Fitting a minibinder to 2-dehydropantoate 2-reductase

The surface that this 70-residue minibinder covered on bacterial 2-dehydropantoate 2-reductase was a patchwork of helices and loops, offering hydrophobic side chains, backbone hydrogen-bonding groups and scattered charges. All structures and binding changes described here came from computer predictions, not laboratory measurements.

Target sequence: MKILIVGAGATGGYFGALLARAGQDVTFLVRPGRAAALRERGLRVVGRDEEWSLEPRLVTADALTTPYDLVLLSVKSTALEQAVEDVAPAVGPDTAIVPLLNGLAHVEALNARFGASAVLGGVAKVVTTLDDTGDIRRLAPLAHLTIGEQDGSRSPRVEKIAAVLGEAGIDVLVPADVLTAMWHKWVFITTFGAVTGLMRGTVGEVNAAPGGPDLGPAVLAEAAAVSAAAGHPVPEAERKATLAVVNAPGSPMVPSLYRDLTAGRPTEVEHLFGDLVERARALSVPTPLLDLATLHLRVHQARALAAGSR

Starting binder: MKKFPTSKEELKEEIREELKELFEDDEELIEEFFKILESYIDQVDFEDLQQTEMTVKELIVFVLGNIFNV

The binder's tail, F68, N69 and V70, combined hydrogen bonds with nonpolar contacts around target V126, K185 and F188. Binder I36 in helix 2 and I67 in helix 4 shared target V245 and M253, while binder E24 and D26 formed salt bridges with target R138 and R48, respectively. Each step made replacements in the incumbent, the best design up to that point, and was judged against it.

In the first step, I36E and N66L sharply reduced predicted affinity. Binder I36 had rested against target A244, V245, A248 and M253, and N66, in helix 4, against target K185 and F188. The variant could not be placed reliably. Burying a charged glutamate among nonpolar groups was a plausible cause, though the leucine may have contributed.

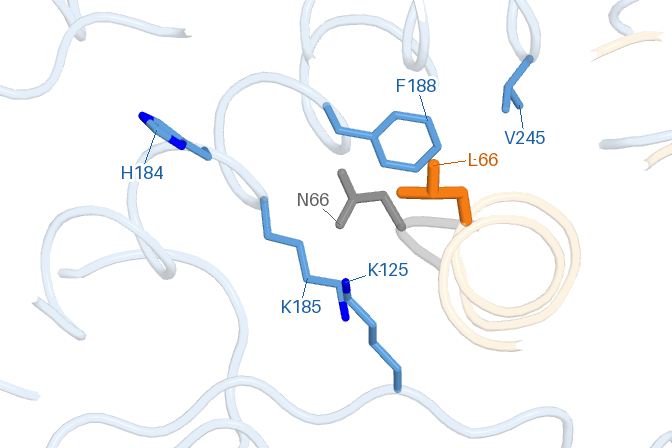
Binder N66L near target K185 and F188, with the old side chain gray, the new one orange and target residues blue. Dashes in these pictures mark polar contacts in a single prediction; the description keeps to bonds found in a majority of the models.

The F68M and V70F variant was predicted to be a weaker binder than the incumbent. Methionine kept target V127 and L142 but lost the backbone hydrogen bond to K185. Valine had fitted against target F188, I189, F192 and P255, whereas phenylalanine only skimmed the surface. Binder N69 also lost its bonds to target T11 and N102, suggesting a shifted tail.

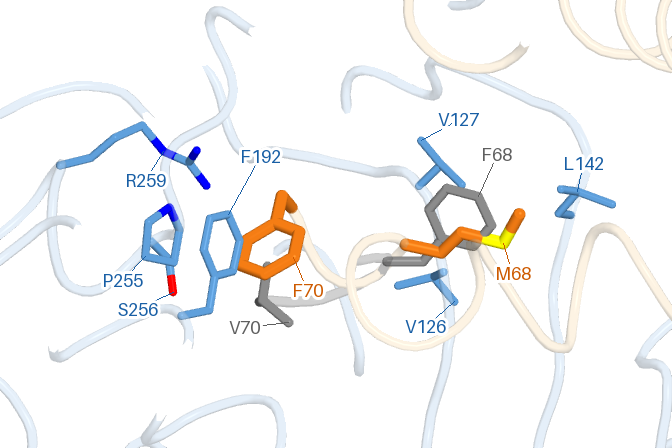
V70F and F68M near target V126, V127, L142 and S256, with the old binder laid onto the new pose.

Bearing L22P and E32W, the binder was expected to bind less strongly. Position 22 remained at the interface's fringe, but proline may have distorted helix 1. In helix 2, tryptophan kept target P252 and exchanged M253 for G250 and S251. Elsewhere, binder D26 lost its salt bridge to target R48, and binder I36 lost target M253.

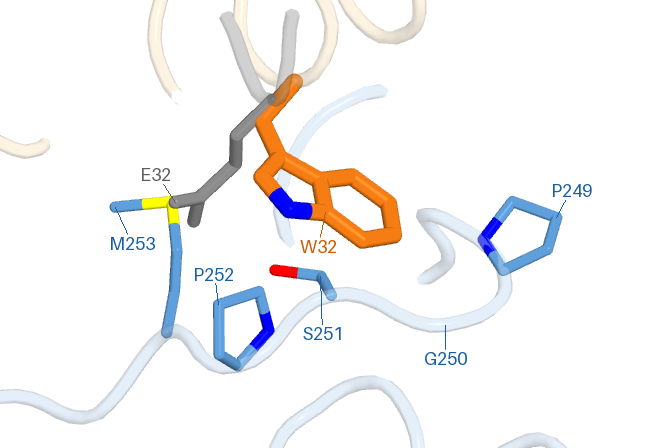
E32W beside target G250, S251, P252 and M253.

The computed effect of D25S and N69S on affinity was severely detrimental, and no dependable pose emerged. Binder D25, in a loop, had lacked a steady partner, but N69 had hydrogen-bonded to target T11 and A124 through its side chain, and to N102, V126 and K185 through its backbone. Serine was probably too short to sustain that network.

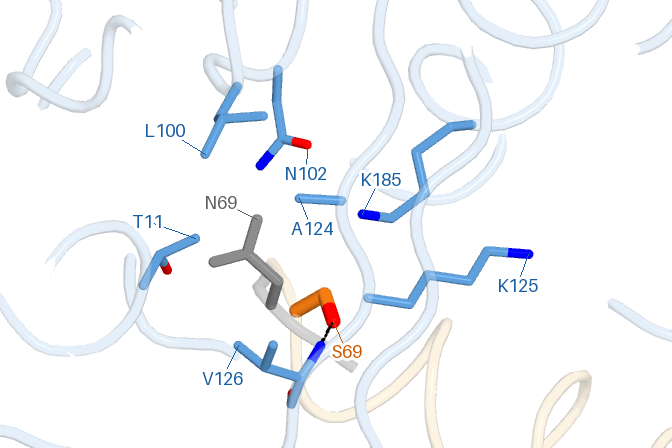
N69S among target T11, N102, A124, V126 and K185.

The replacements F23L and N69Y greatly lowered modelled affinity. Leucine in helix 1 only brushed target A140, where phenylalanine had sat firmly. Tyrosine retained just the backbone bond to target V126 from asparagine's network, and binder V70 lost target F188, F192 and P255. The large ring seemed to dislodge its neighbour.

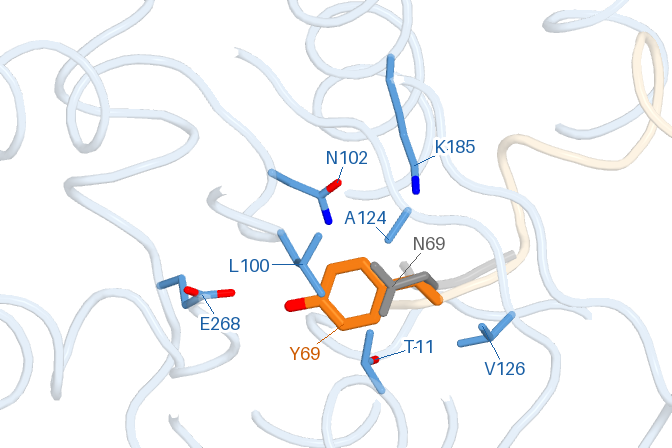
N69Y with target T11, N102, A124 and V126.

With N66F and I67L, the design was predicted to be about as effective a binder as the incumbent. Phenylalanine added target K125 and H184, while leucine traded target M253 for F188 and F192. Binder N69, however, lost its hydrogen bond to target A124, so gains in helix 4 may have been offset in the tail.

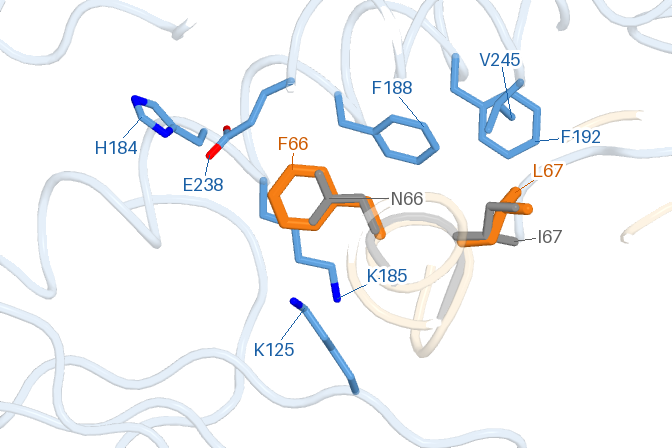
N66F and I67L near target H184, K185, F188, F192 and V245.

Carrying K35I and N66G, the binder was predicted to bind more strongly, and it became the incumbent. In helix 2, isoleucine grazed target P249 where lysine had made no steady contact. Glycine gave up most of asparagine's contact with target K185 and F188, so the contacts did not explain the gain. Its flexibility might have eased the transition into the tail, but neither replacement was tested alone.

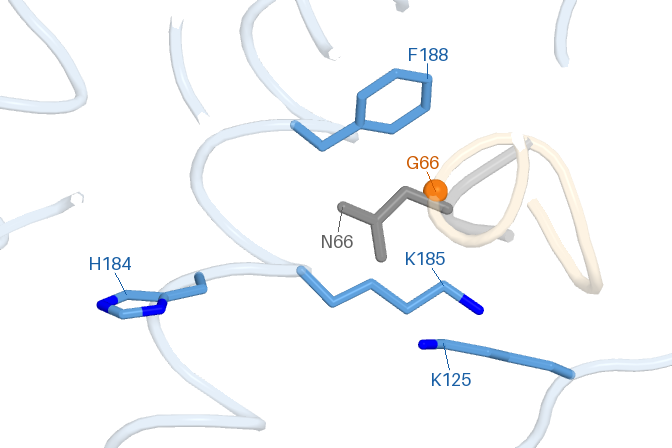
N66G beside target K125, H184, K185 and F188.

The V44E and N69Y replacements reduced predicted affinity. The loop glutamate turned a glancing contact with target K240 into a salt bridge, and tyrosine lay against target V123, K125, K185, F188 and I189. Yet asparagine's hydrogen bonds were gone, as was the bond from binder F68 to target K185. The new contacts apparently could not repay those losses.

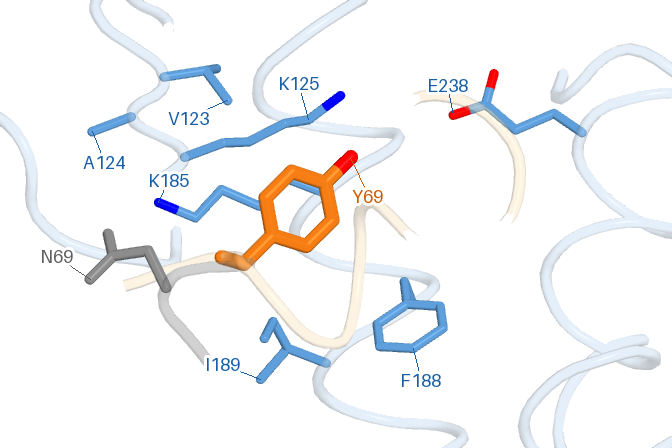
N69Y among target V123, K125, K185, F188 and I189.

The L22F and S39N variant roughly matched the incumbent in modelled binding and was not kept. Both positions had been only lightly engaged. Phenylalanine now leaned on target A140 and L142, and asparagine in helix 2 hydrogen-bonded to the backbone of target A244. Binder I67 meanwhile lost target M253, perhaps cancelling any benefit.

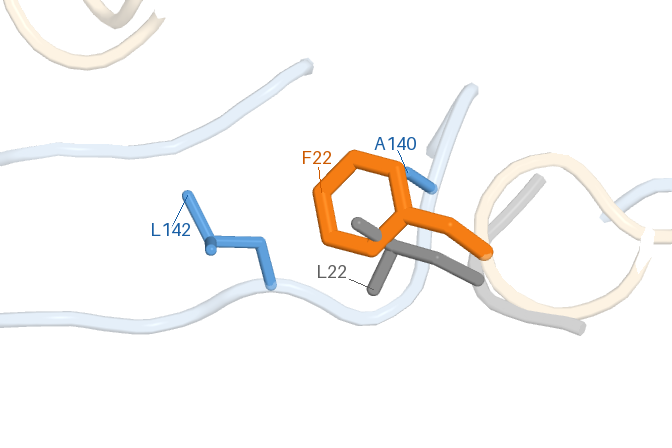
L22F next to target A140 and L142.

With D25G and I67L, the binder was expected to hold the target more strongly, and both joined K35I and N66G in the incumbent. Position 25 still only brushed target R48. Leucine added target F188 and F192 while keeping V245 and, unlike its pairing with N66F, M253. Binder E24 also lost its close approach to the like-charged target D49, and binder L22 settled against target A140. Fuller hydrophobic contact and less repulsion could both have helped.

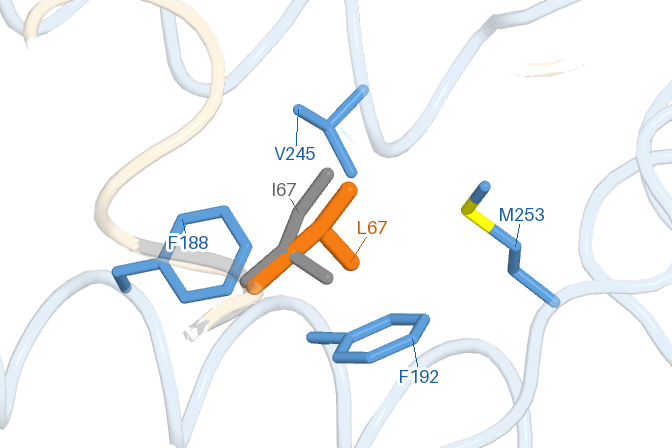
I67L among target F188, F192, V245 and M253.

Essentially no effect on affinity was expected from S7T and F33Y, so the incumbent stayed. Loop position 7 had no steady target contact in either form. In helix 2, tyrosine met target M253 just as phenylalanine had, suggesting that the shared ring did the work and the hydroxyl was tolerated.

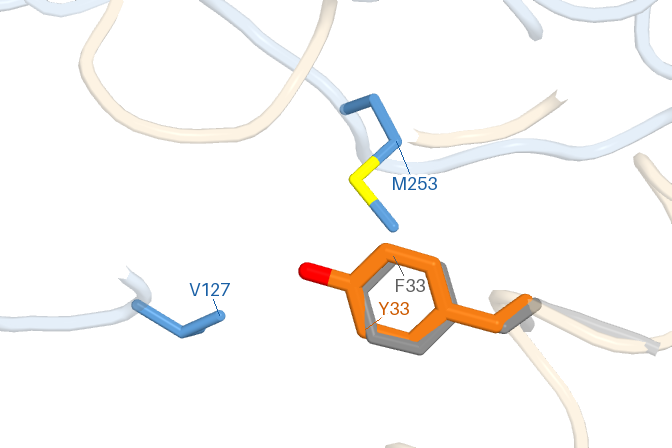
F33Y near target V127 and M253.

Together, F33Y and S39N were about neutral for predicted affinity and were left behind. The ring again stayed on target M253, and asparagine again bonded to the backbone of target A244. Binder I35 and Y40 gained contact with target P249 and A244, respectively. Surface hydrogen bonds often just replace bonds to water, which may explain why N39 brought no evident gain in either pairing.

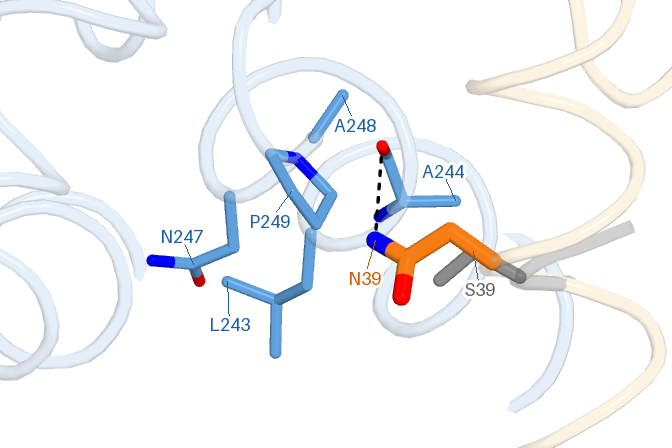
S39N beside target A244, N247, A248 and P249.

The L22Q and I36L variant was a far weaker binder in the prediction, with no trustworthy placement. Binder L22 had covered target A140 and L142, and I36 had covered target A244, V245 and M253. Glutamine brought polarity to a nonpolar contact, while leucine kept the hydrophobicity of isoleucine but moved its branch. Either could have spoiled the fit.

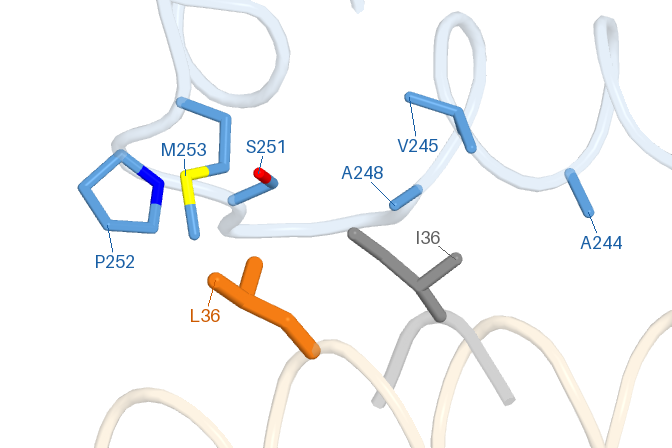
I36L with target A244, V245, A248 and M253.

Bearing I36F and L67Q, the binder was modelled to bind much less strongly, and its position became uncertain. Binder I36 and L67 had converged on target V245 and M253, with L67 also reaching F188 and F192. A bulky ring and a polar amide probably disturbed the same hydrophobic patch from both sides.

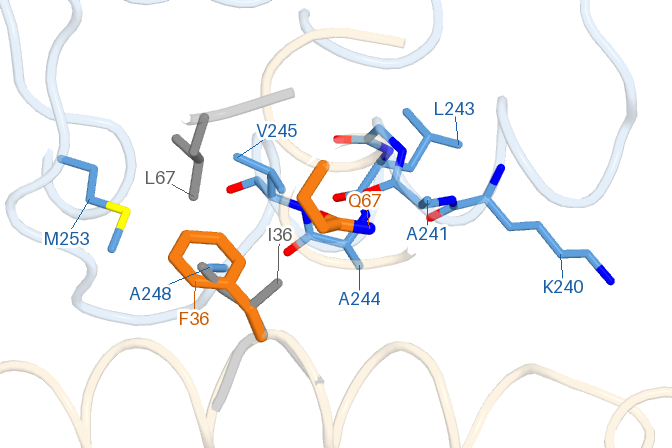
L67Q and I36F near target A244, V245 and M253, with the variant laid onto the earlier design's pose.

The predicted effect of I36W and G66V on affinity was strongly detrimental, leaving no credible bound arrangement. Tryptophan may have been too large for isoleucine's place against target A244, V245 and M253. Valine would also have restricted the backbone where glycine had passed lightly by target K185 and F188.

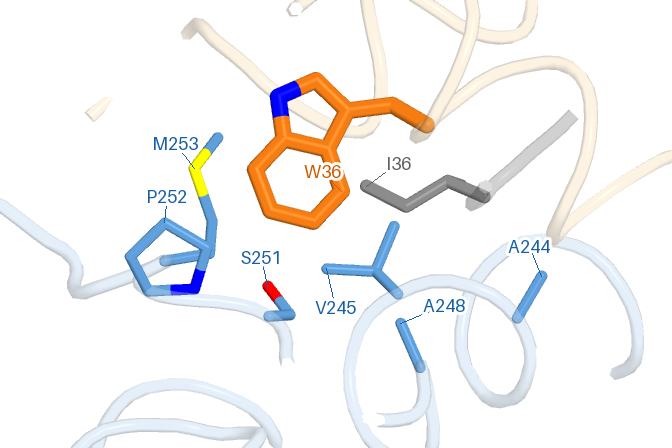
I36W beside target A244, V245, P252 and M253.

The L22A and Y40D replacements cut computed affinity steeply, and the binding geometry was unresolved. Alanine lacked leucine's reach toward target A140 and L142. Binder Y40, in helix 2, had lain along target K240 and A241, and aspartate offered a charge complementary to that lysine but no broad ring. Lost nonpolar surface at either site was a likely cause.

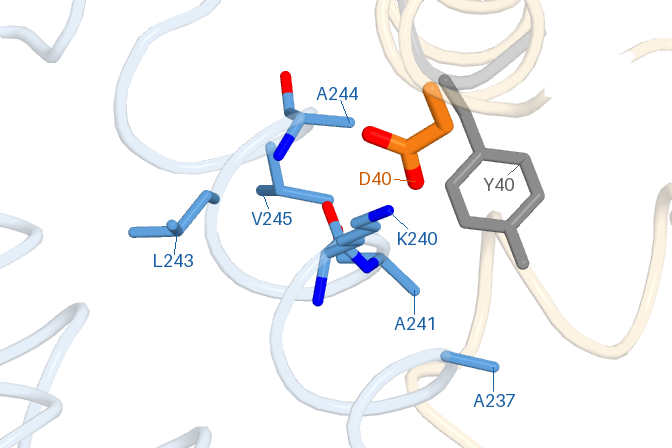
Y40D near target K240, A241 and A244, with the variant laid onto the earlier design's pose.

With F68H and V70S, the design was predicted to be a much weaker binder than the incumbent. Histidine held target V126, V127 and the backbone bond to K185 but lost K125 and L142. Serine surrendered valine's contacts with target F188 and P255 and its bond to S256. Binder N69 also lost its bond to target T11, suggesting that its hydrophobic neighbours had helped position it.

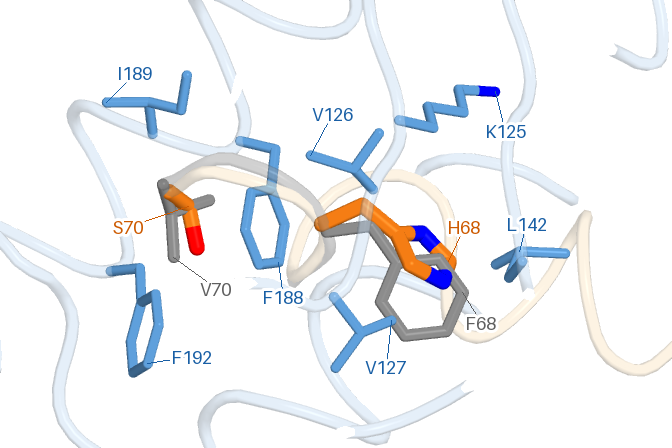
F68H and V70S among target K125, V126, V127, L142 and F188.

The best design overall carried D25G, K35I, N66G and I67L. It was predicted to bind better than the starting binder, through a confidently modelled interface.

Final binder: MKKFPTSKEELKEEIREELKELFEGDEELIEEFFIILESYIDQVDFEDLQQTEMTVKELIVFVLGGLFNV

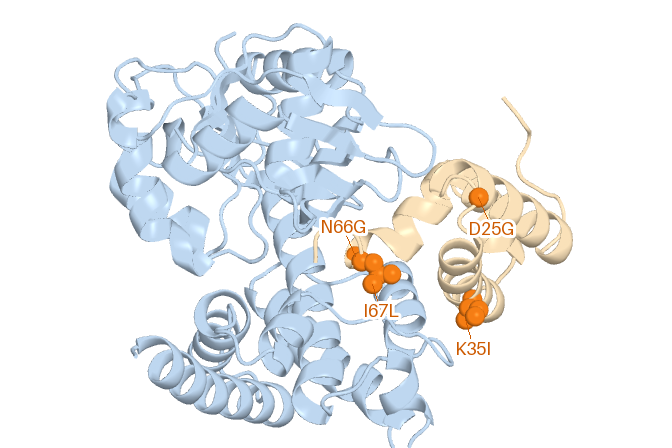
The final complex, with the target pale blue, the binder pale orange and side chains differing from the start as orange spheres.

For this target, the predictions favored a binder tail with asparagine at 69, bonding to target T11 and A124, between phenylalanine at 68 and a compact valine at 70. They also favored aliphatic side chains over target V245 and M253: isoleucine at binder position 36, and leucine at 67 reaching target F188 and F192. Supporting binder contacts came from a sizeable hydrophobic residue at 22, aromatic rings at 33 and 40, and acids at 24 and 26 facing target arginines. Glycines at 25 and 66 and isoleucine at 35 accompanied the gains, although paired replacements left individual contributions uncertain.

The predictions argued against resizing the tail's side chains, making hydrophobic contacts polar, putting proline in helix 1, or disturbing binder I36, since every variant altered there fared far worse. Extra peripheral contacts brought no clear predicted benefit, and even a new salt bridge did not rescue a design that had lost the hydrogen bonds of N69.